The target is a putative transglycosylase from Enterobacterales, and the sequence used may be just one domain of it. The site is mostly helical, with hydrophobic W112, Y133, A136, L137 and L138 lying among charged D126, K130, D134 and K141.

Target sequence: MPNQIFKKIVFTFILSFSSTVLADCFEDAGRYYGIDPDYIRAIAWQESRFKHNAINNNVDFGIMQINTKTLRSIKREYPTLTKKRLINEPCLNIFVGSMLLKRNFDMYGKKWLSVGMYNAGMKNEDYVIKNRYDYALLISKHYQDLKSGKIKRVVVN

The starting binder was an antibody Fv: VH: EVKLQESGPGLVAPSQSLSITCTVSGFSLTSYGVNWVRQPPGKGLEWLGMISRDGDTDYNSALKSRLSISKDNSKSQVFLKMNSLQTDDTARYYCARDYLEVVFSFFDYWGQGTSVTVSS VL: DIELTQSPASLAVSLGQRATISCRASKSVIENEFNYLFWYQQKPGQPPKLLIYLAPVRSSGVPDRFWGSGSGTDFTLNIHPVEEEDAATYYCQHSLESPATFGAGTKLEIK

The predicted pose of the binder on its target:
């Protein structure tokens, strides 16, 4: 009795079951930018422990800790982006942080030292090099911990 | 200021057990792992084992049957125990901190070490 | 176990010249694009001091006359110009896998 109608029903059920995954801005940003969402989660874990309204020294804002210098540099492209929105809109914050990470990957390749540039630039100065490597190593460890379940993923919507 | 300090017995008879305490300050044992390394007189360095911030242990397989590492987070102390000492266990014993809070790889702060002599 | 072979076992270098110390791993020490290869300086009566980590990165306060290079299995520590205070034993170390191991050391003397 198996036929094309049964195969269609099973296929539709599988697709429907897959589409019941809860919305998650880490997953959405990862899909939009072509980045494994756990890179983005690993950064958010390091920067804020997933806290949406984190403010550090009044210069780093939200779950991805977007700083005022970065906000000024992108404001021409995104004129409605403000500190207030970065603190109060965690999904916007995640997308901005993911965009910054995507820019690093596009410029320097999809590698761990490009992730290190989220914290430190490419200047050939000892403290910049040290911070870049330290951040890259730390995020790579958080990434492994997310994959193993040692760090629990959260949903942000 | 990050500081580690070892305290041990100095002299131990063969076949007896060694106990060394590493007392730390300037960081939390819940944030950083601690490693044990020894150095025989005039010789190189040998990694003995470690305890992670979460309390997980790993040991040099050559010595694993004789080693135990434990800690007390509230006292900021890490303990090394080694059984069945022989004269070739004579060394300076160091404790050292892992570099980053989640990395078990290399050691940025070391104690001064404590000398242990195994002799009749 | 990963074996680290240091060469030479000792060297004597004049002030202002270059010292080059080699470390060869029996297996590649790369994981996740990092070289888990480290360099320590040890002066008599002192614990080891971290100089270089992840192959080329200087630890805080280490002068730029020290630099590390290499990847995979072959690594070097360079000191140029050599100064009086550089007289010490230098160790390479890996932590790719358990057990972490050290090279046998290279003793640097100033002529």
């Amino acid at each position: 009795m198996p036929n094309q109608i049964f195969k269609k029903i099973v296929f539709t059920f599988i697709l429907s079951f897959s589409s019941t995954v809860l919305a998650d801005c880490f997953e959405d940003a990862g899909r939009y930018y072509g980045i494994d969402p756990d890179y983005i989660r690993a950064i958010a874990w390091q920067e804020s422990r997933f806290k949406h309204n984190a403010i550090n020294n009044n210069v780093d804002f939200g779950i991805m800790q977007i700083n005022t210098k970065t906000l000024r540099s992108i404001k021409r492209e995104y004129p409605t982006l403000t500190k207030k929105r970065l603190i109060n809109e965690p999904c916007l914050n995640i997308f901005v942080g993911s965009m910054l990470l995507k820019r690093n990957f596009d410029m320097y390749g999809k590698k761990w030292l490009s992730v290190g540039m989220y914290n430190a630039g490419m200047k050939n100065e000892d403290y910049v090099i040290k911070n870049r490597y330290d951040y890259a190593l730390l995020i790579s460890k958080h990434y492994q911990d997310l994959k193993s379940g040692k760090i629990k993923r959260v949903v942000v919507n | 200021e990050v500081k580690l300090q070892e305290s041990g017995p100095g002299l131990v008879a063969p076949s007896q057990s060694l106990s060394i305490t590493c007392t730390v300050s300037g960081f939390s044992l819940t944030s950083y792992g601690v490693n044990w390394v020894r150095q025989p007189p005039g010789k190189g360095l040998e990694w003995l084992g470690m305890i992670s911030r979460d309390g997980d242990t790993d040991y040099n397989s050559a010595l694993k049957s004789r080693l135990s590492i434990s800690k007390d987070n509230s006292k900021s102390q890490v303990f090394l125990k080694m059984n069945s000492l022989q004269t070739d266990d004579t060394a300076r014993y160091y404790c050292a901190r892992d570099y980053l809070e989640v990395v078990f790889s290399f050691f940025d702060y070391w104690g001064q070490g404590t000398s242990v002599t195994v002799s009749s | 176990d990963i074996e680290l072979t240091q060469s030479p076992a000792s060297l004597a270098v004049s002030l202002g010249q270059r010292a080059t110390i080699s470390c060869r791993a029996s297996k590649s020490v790369i994981e996740n694009e990092f070289n888990y290869l480290f360099w320590y300086q040890q002066k008599p009566g002192q614990p080891p001091k971290l100089l270089i980590y992840l192959a080329p990165v200087r630890s805080s306060g280490v002068p730029d006359r020290f630099w590390g290079s290499g990847s995979g299995t072959d690594f070097t520590l360079n000191i140029h110009p050599v100064e009086e205070e550089d007289a010490a034993t230098y160790y390479c170390q890996h932590s790719l896998e358990s057990p972490a191991t050290f090279g046998a050391g290279t003793k640097l003397e100033i002529k």

Numbering runs sequentially along each chain. Residues labeled heavy or light are the antibody's, and the others are the target's. All structures and outcomes here are a model's predictions, plausible but not checked by experiment.

At the start, CDR-H3 lay across D134, L137, L138 and K141, CDR-L1 covered W112 and L137, and CDR-L2 rested on K130 and Y133. Salt bridges joined heavy D54 to K150, heavy E101 to R49, and light R58 to D126. Each mutant was compared with the best design up to that point, called the parent sequence.

The first mutant combined heavy V102E with light Y36F and was favored by the calculation. In CDR-H3, the valine had packed against L138 and K141. The glutamate stayed against K141 and formed a salt bridge with it, though it also came near the negative D145. In CDR-L1, the phenylalanine touched L137 as the tyrosine had, so the hydroxyl seemed dispensable. Elsewhere, heavy L100 left L137 and heavy E101 lost its bridge to R49. Neither change can be credited alone, and both went into the parent sequence.

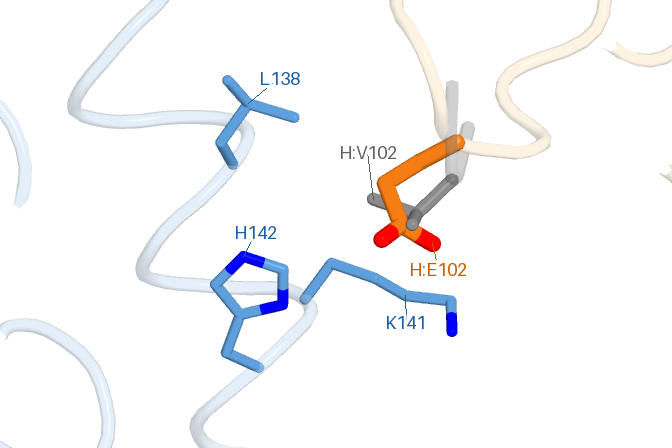
Heavy V102E beside L138, K141 and H142, with the old side chain gray, the new one orange and target residues blue. The close-ups each come from a single predicted structure, whose polar contacts are dashed; only those that persist from model to model count as bonds in the text.

Light N32F with light F34L came out far behind in the prediction. Of these CDR-L1 residues, the asparagine had only grazed W112 and Q144, while the phenylalanine had sat against W112, A136 and L137. The mutant could not be placed reliably on the target. Leucine is hydrophobic but may be too small to replace the ring, although the added bulk at light 32 could also be responsible.

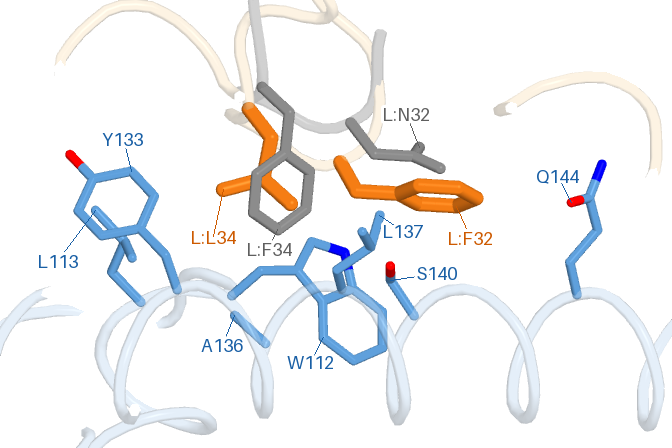
Light F34L and N32F near W112, Y133, A136, L137 and Q144.

Pairing light N32F with light F34E was also strongly disfavored, and gave no trustworthy binding geometry. A carboxylate would be poorly solvated in the nonpolar patch the ring had covered. Since both mutants carried light N32F, however, neither isolated the loss of light F34.

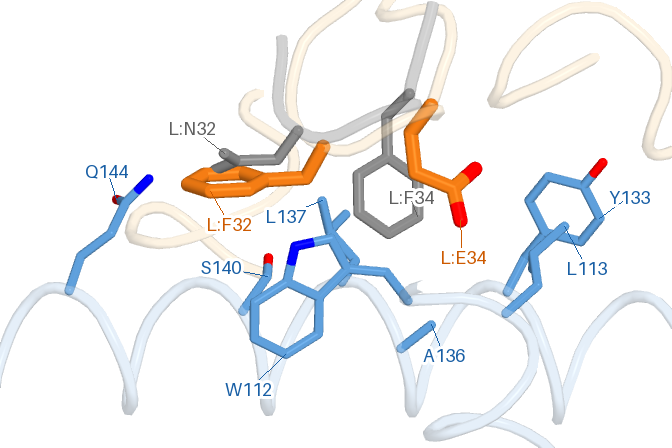
Light F34E and N32F, laid onto the parent's pose, near W112, A136, L137 and Q144.

With light R58E, predicted affinity was much lower. This CDR-L2 arginine had formed a salt bridge with D126, and the mutant had no dependable pose. The likely reason is that reversing the charge turned an attraction into a repulsion.

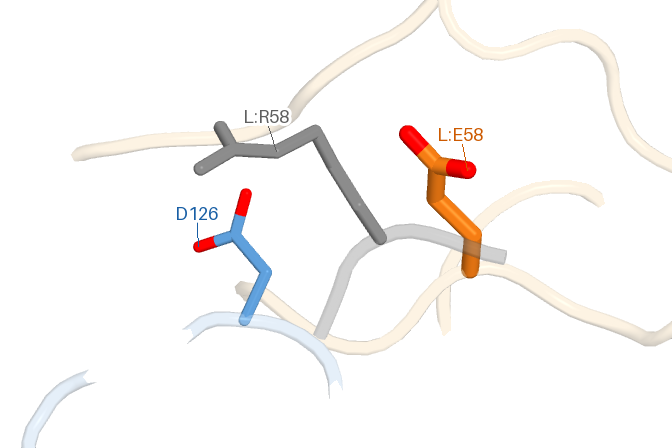
Light R58E next to D126.

Light E31D plus light S60G left the prediction about level, and the pair was not kept. Light 31 in CDR-L1 only brushed Q144 before and after, and the same held for light 60 in CDR-L2 and K130. Shortening such peripheral side chains apparently cost little.

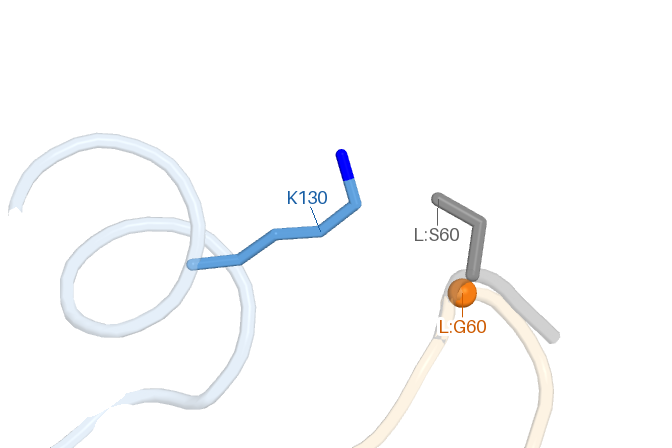
Light S60G next to K130.

Heavy V103S was expected to enhance affinity and joined the parent sequence. Neither valine nor serine made a lasting target contact from this CDR-H3 position, so the contacts do not explain the gain. A small polar residue might suit the loop's shape or solvent exposure better.

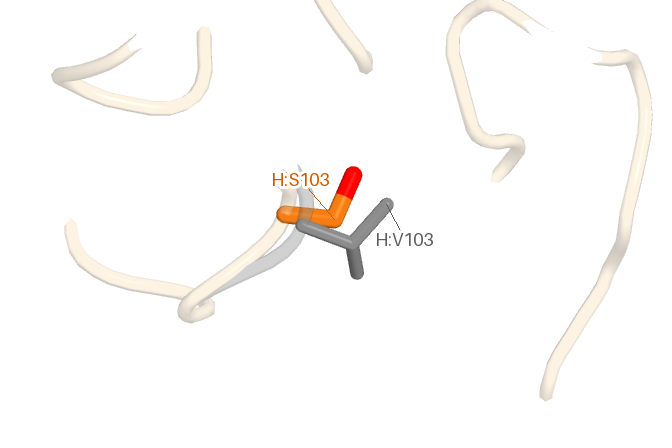
Heavy V103S, with no target residue close enough to draw.

The mutant carrying heavy Y99F and light Y53H was far inferior by the score. Heavy Y99 in CDR-H3 had packed against K130 and D134 and hydrogen-bonded to both. Light Y53, a framework residue, had done the same with D134. No convincing complex emerged. Phenylalanine lacks the hydroxyl and histidine has a shorter reach, so the polar network around D134 probably suffered, though the blame cannot be divided.

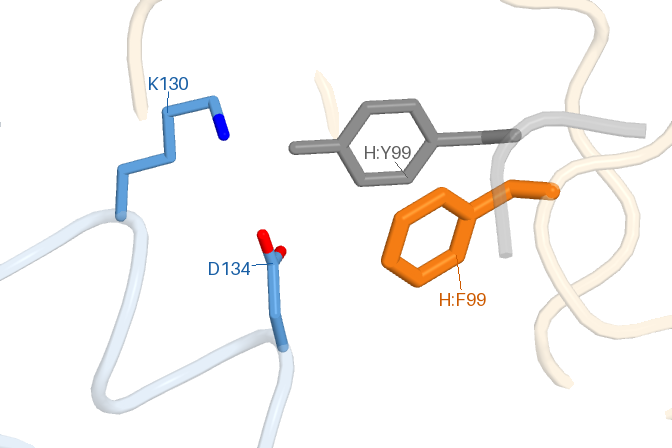
Heavy Y99F, laid onto the parent's pose, beside K130 and D134.

Light N32S made no real difference to predicted affinity. The serine hydrogen-bonded to Q144, which the asparagine had hardly touched. An exposed hydrogen bond competes with water, which may be why it added so little. The asparagine stayed.

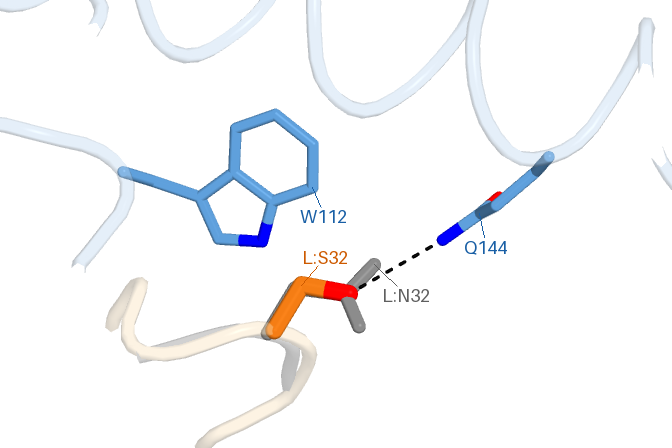
Light N32S near W112 and Q144.

The calculation was similarly indifferent to heavy E101D, which was not adopted. The CDR-H3 glutamate had no stable contact by then, whereas the aspartate packed against K141 and formed a salt bridge with it. Heavy S103 also reached K141, and heavy R53 moved away from the like-charged R49. However, heavy E102 lost its packing against L138 and K141, so gains and losses may have canceled.

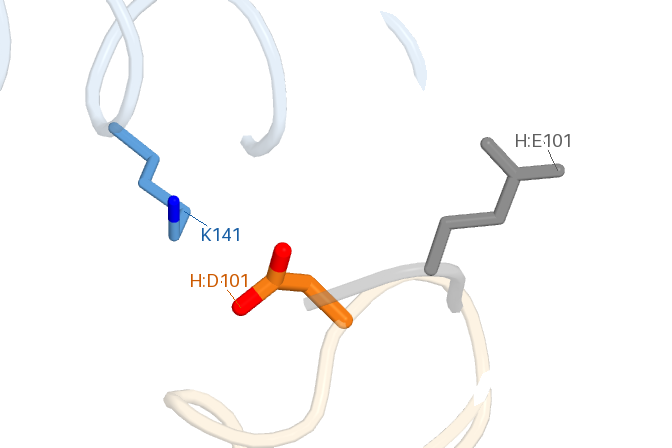
Heavy E101D beside K141, with the old binder laid onto the new pose.

Heavy F104L was expected to reduce affinity. The CDR-H3 phenylalanine had spanned L137 and K141, but leucine reached only L137. Heavy E102 also lost contact with H142, and light E33 its packing on W112. A lysine's long aliphatic stem offers good surface for a ring, and the smaller residue presumably left it uncovered.

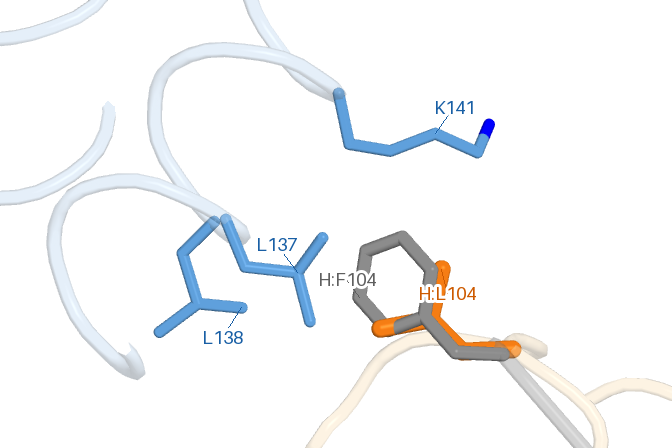
Heavy F104L beside L137, L138 and K141.

Light N32R roughly tied with the parent sequence and was set aside. Unlike the asparagine, the arginine lay along S140 and Q144, and it hydrogen-bonded to Q144. As with serine, extra contact at this edge brought no predicted benefit. Its tolerance of both small and long residues hints that light F34 mattered more in the earlier pairs, though light N32F was never tried alone.

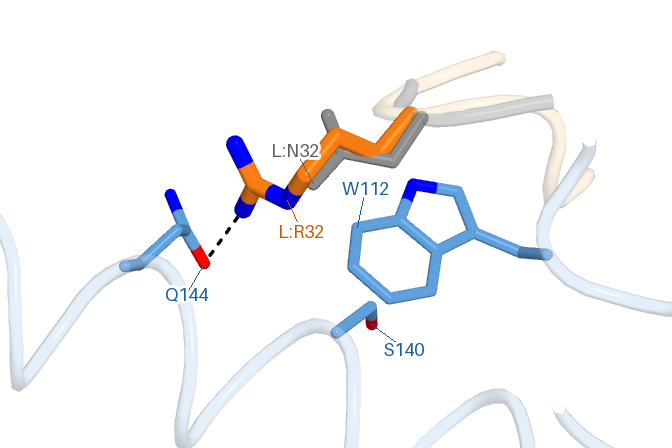
Light N32R near W112, S140 and Q144.

Predicted affinity hardly moved with heavy D54H. This CDR-H2 aspartate had begun in a salt bridge with K150 but only skimmed it in the current parent, and the histidine made no persistent contact. There was apparently little left to lose, and the parent sequence stood.

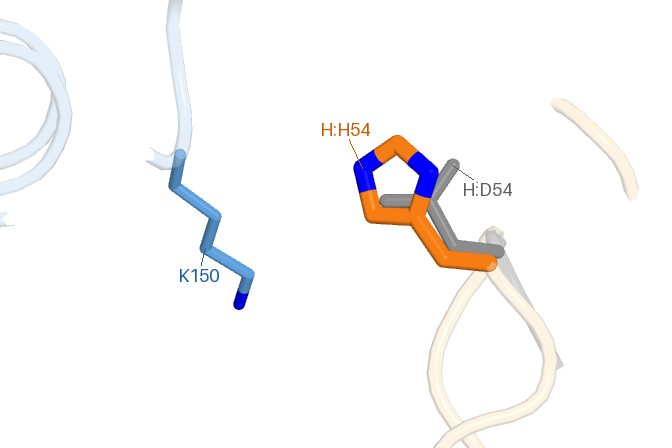
Heavy D54H near K150.

Heavy D56N, also in CDR-H2, came out about even and was not carried forward. Neither residue engaged the target consistently, so the charge here seemed unimportant.

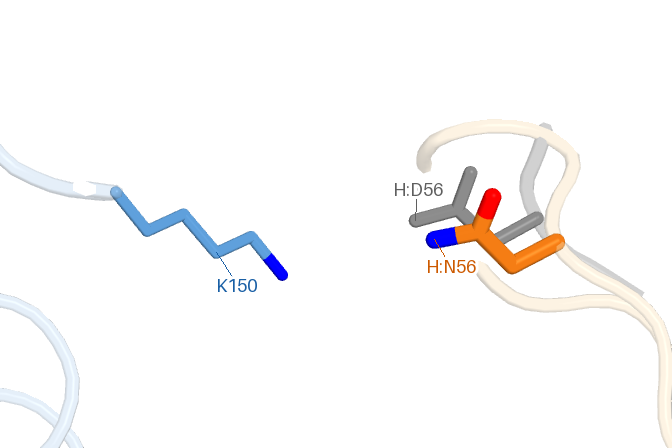
Heavy D56N near K150.

The calculation heavily disfavored light V57E. The CDR-L2 valine had nestled against K130 and Y133, and the mutant could not be positioned with confidence. A nearby lysine might seem to invite an acid, but the valine probably supplied a close nonpolar fit that glutamate could not.

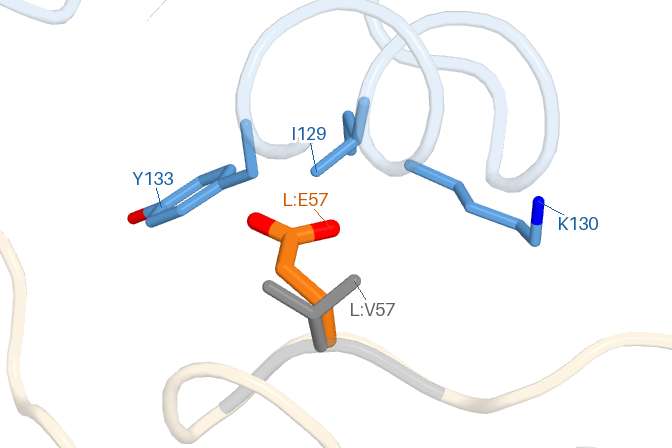
Light V57E, laid onto the parent's pose, near I129, K130 and Y133.

Heavy E102V together with light F36L came out behind in the prediction. The glutamate had by then been packing against L138, K141 and H142, while the restored valine touched only K141. At light 36, leucine lost the ring's contact with L137. Heavy E101 regained its bridge to R49, evidently without making up the difference. Both changes reduced packing, so either or both could account for the result.

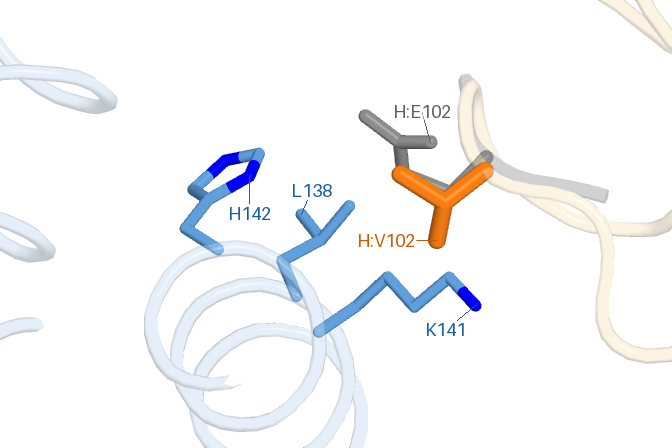
Heavy E102V beside L138, K141 and H142.

For light F36N with light V57W, predicted affinity was far lower, and no reliable pose was found. Asparagine removed the ring that had met L137, while tryptophan brought much more bulk to the valine's place against K130 and Y133. Either could be harmful, in line with the other mutants at these positions.

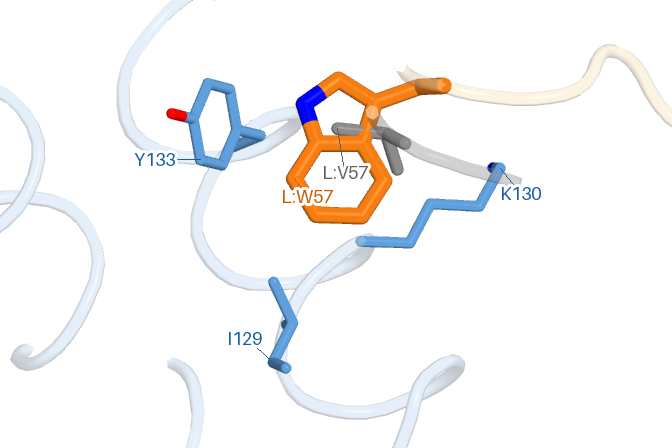
Light V57W near I129, K130 and Y133.

The best design overall carried heavy V102E, heavy V103S and light Y36F. It came out far ahead of the start in the prediction, with a confidently modeled interface.

Final sequence: VH: EVKLQESGPGLVAPSQSLSITCTVSGFSLTSYGVNWVRQPPGKGLEWLGMISRDGDTDYNSALKSRLSISKDNSKSQVFLKMNSLQTDDTARYYCARDYLEESFSFFDYWGQGTSVTVSS VL: DIELTQSPASLAVSLGQRATISCRASKSVIENEFNFLFWYQQKPGQPPKLLIYLAPVRSSGVPDRFWGSGSGTDFTLNIHPVEEEDAATYYCQHSLESPATFGAGTKLEIK

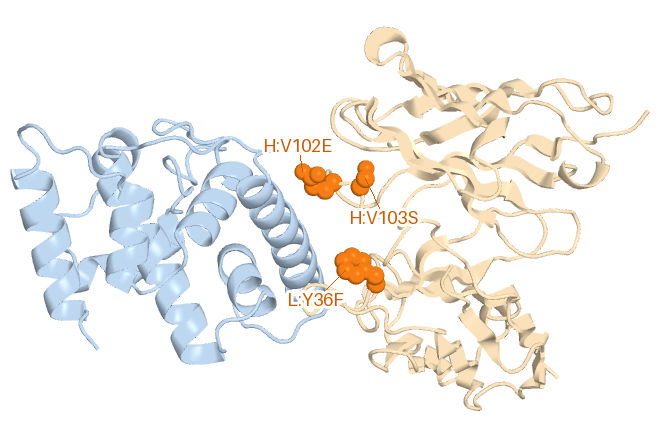
The final complex, with the target pale blue, the binder pale orange and side chains that differ from the start as orange spheres.

For this target, the predictions favor aromatic cover around L137, supplied by heavy F104 and F106 and light F34 and F36, with light F34 also meeting W112. Every mutant that replaced one of these rings with a nonaromatic residue fell behind, although only heavy F104L did so as a single change. The predictions also favor a compact nonpolar residue at light 57 against K130 and Y133, a positive charge at light 58 facing D126, and tyrosines at heavy 99 and light 53 to hydrogen-bond with D134.

In CDR-H3, the preferred combination had serine at heavy 103 and glutamate at heavy 102. That glutamate ended up packing along L138, K141 and H142 without its early salt bridge, so its reach may matter as much as its charge. Light 31, 32 and 60 and heavy 54, 56 and 101 tolerated modest changes but offered no predicted gain. The main things to avoid are acids at light 57 or 58, smaller residues in place of the central rings, and losing both tyrosines at D134.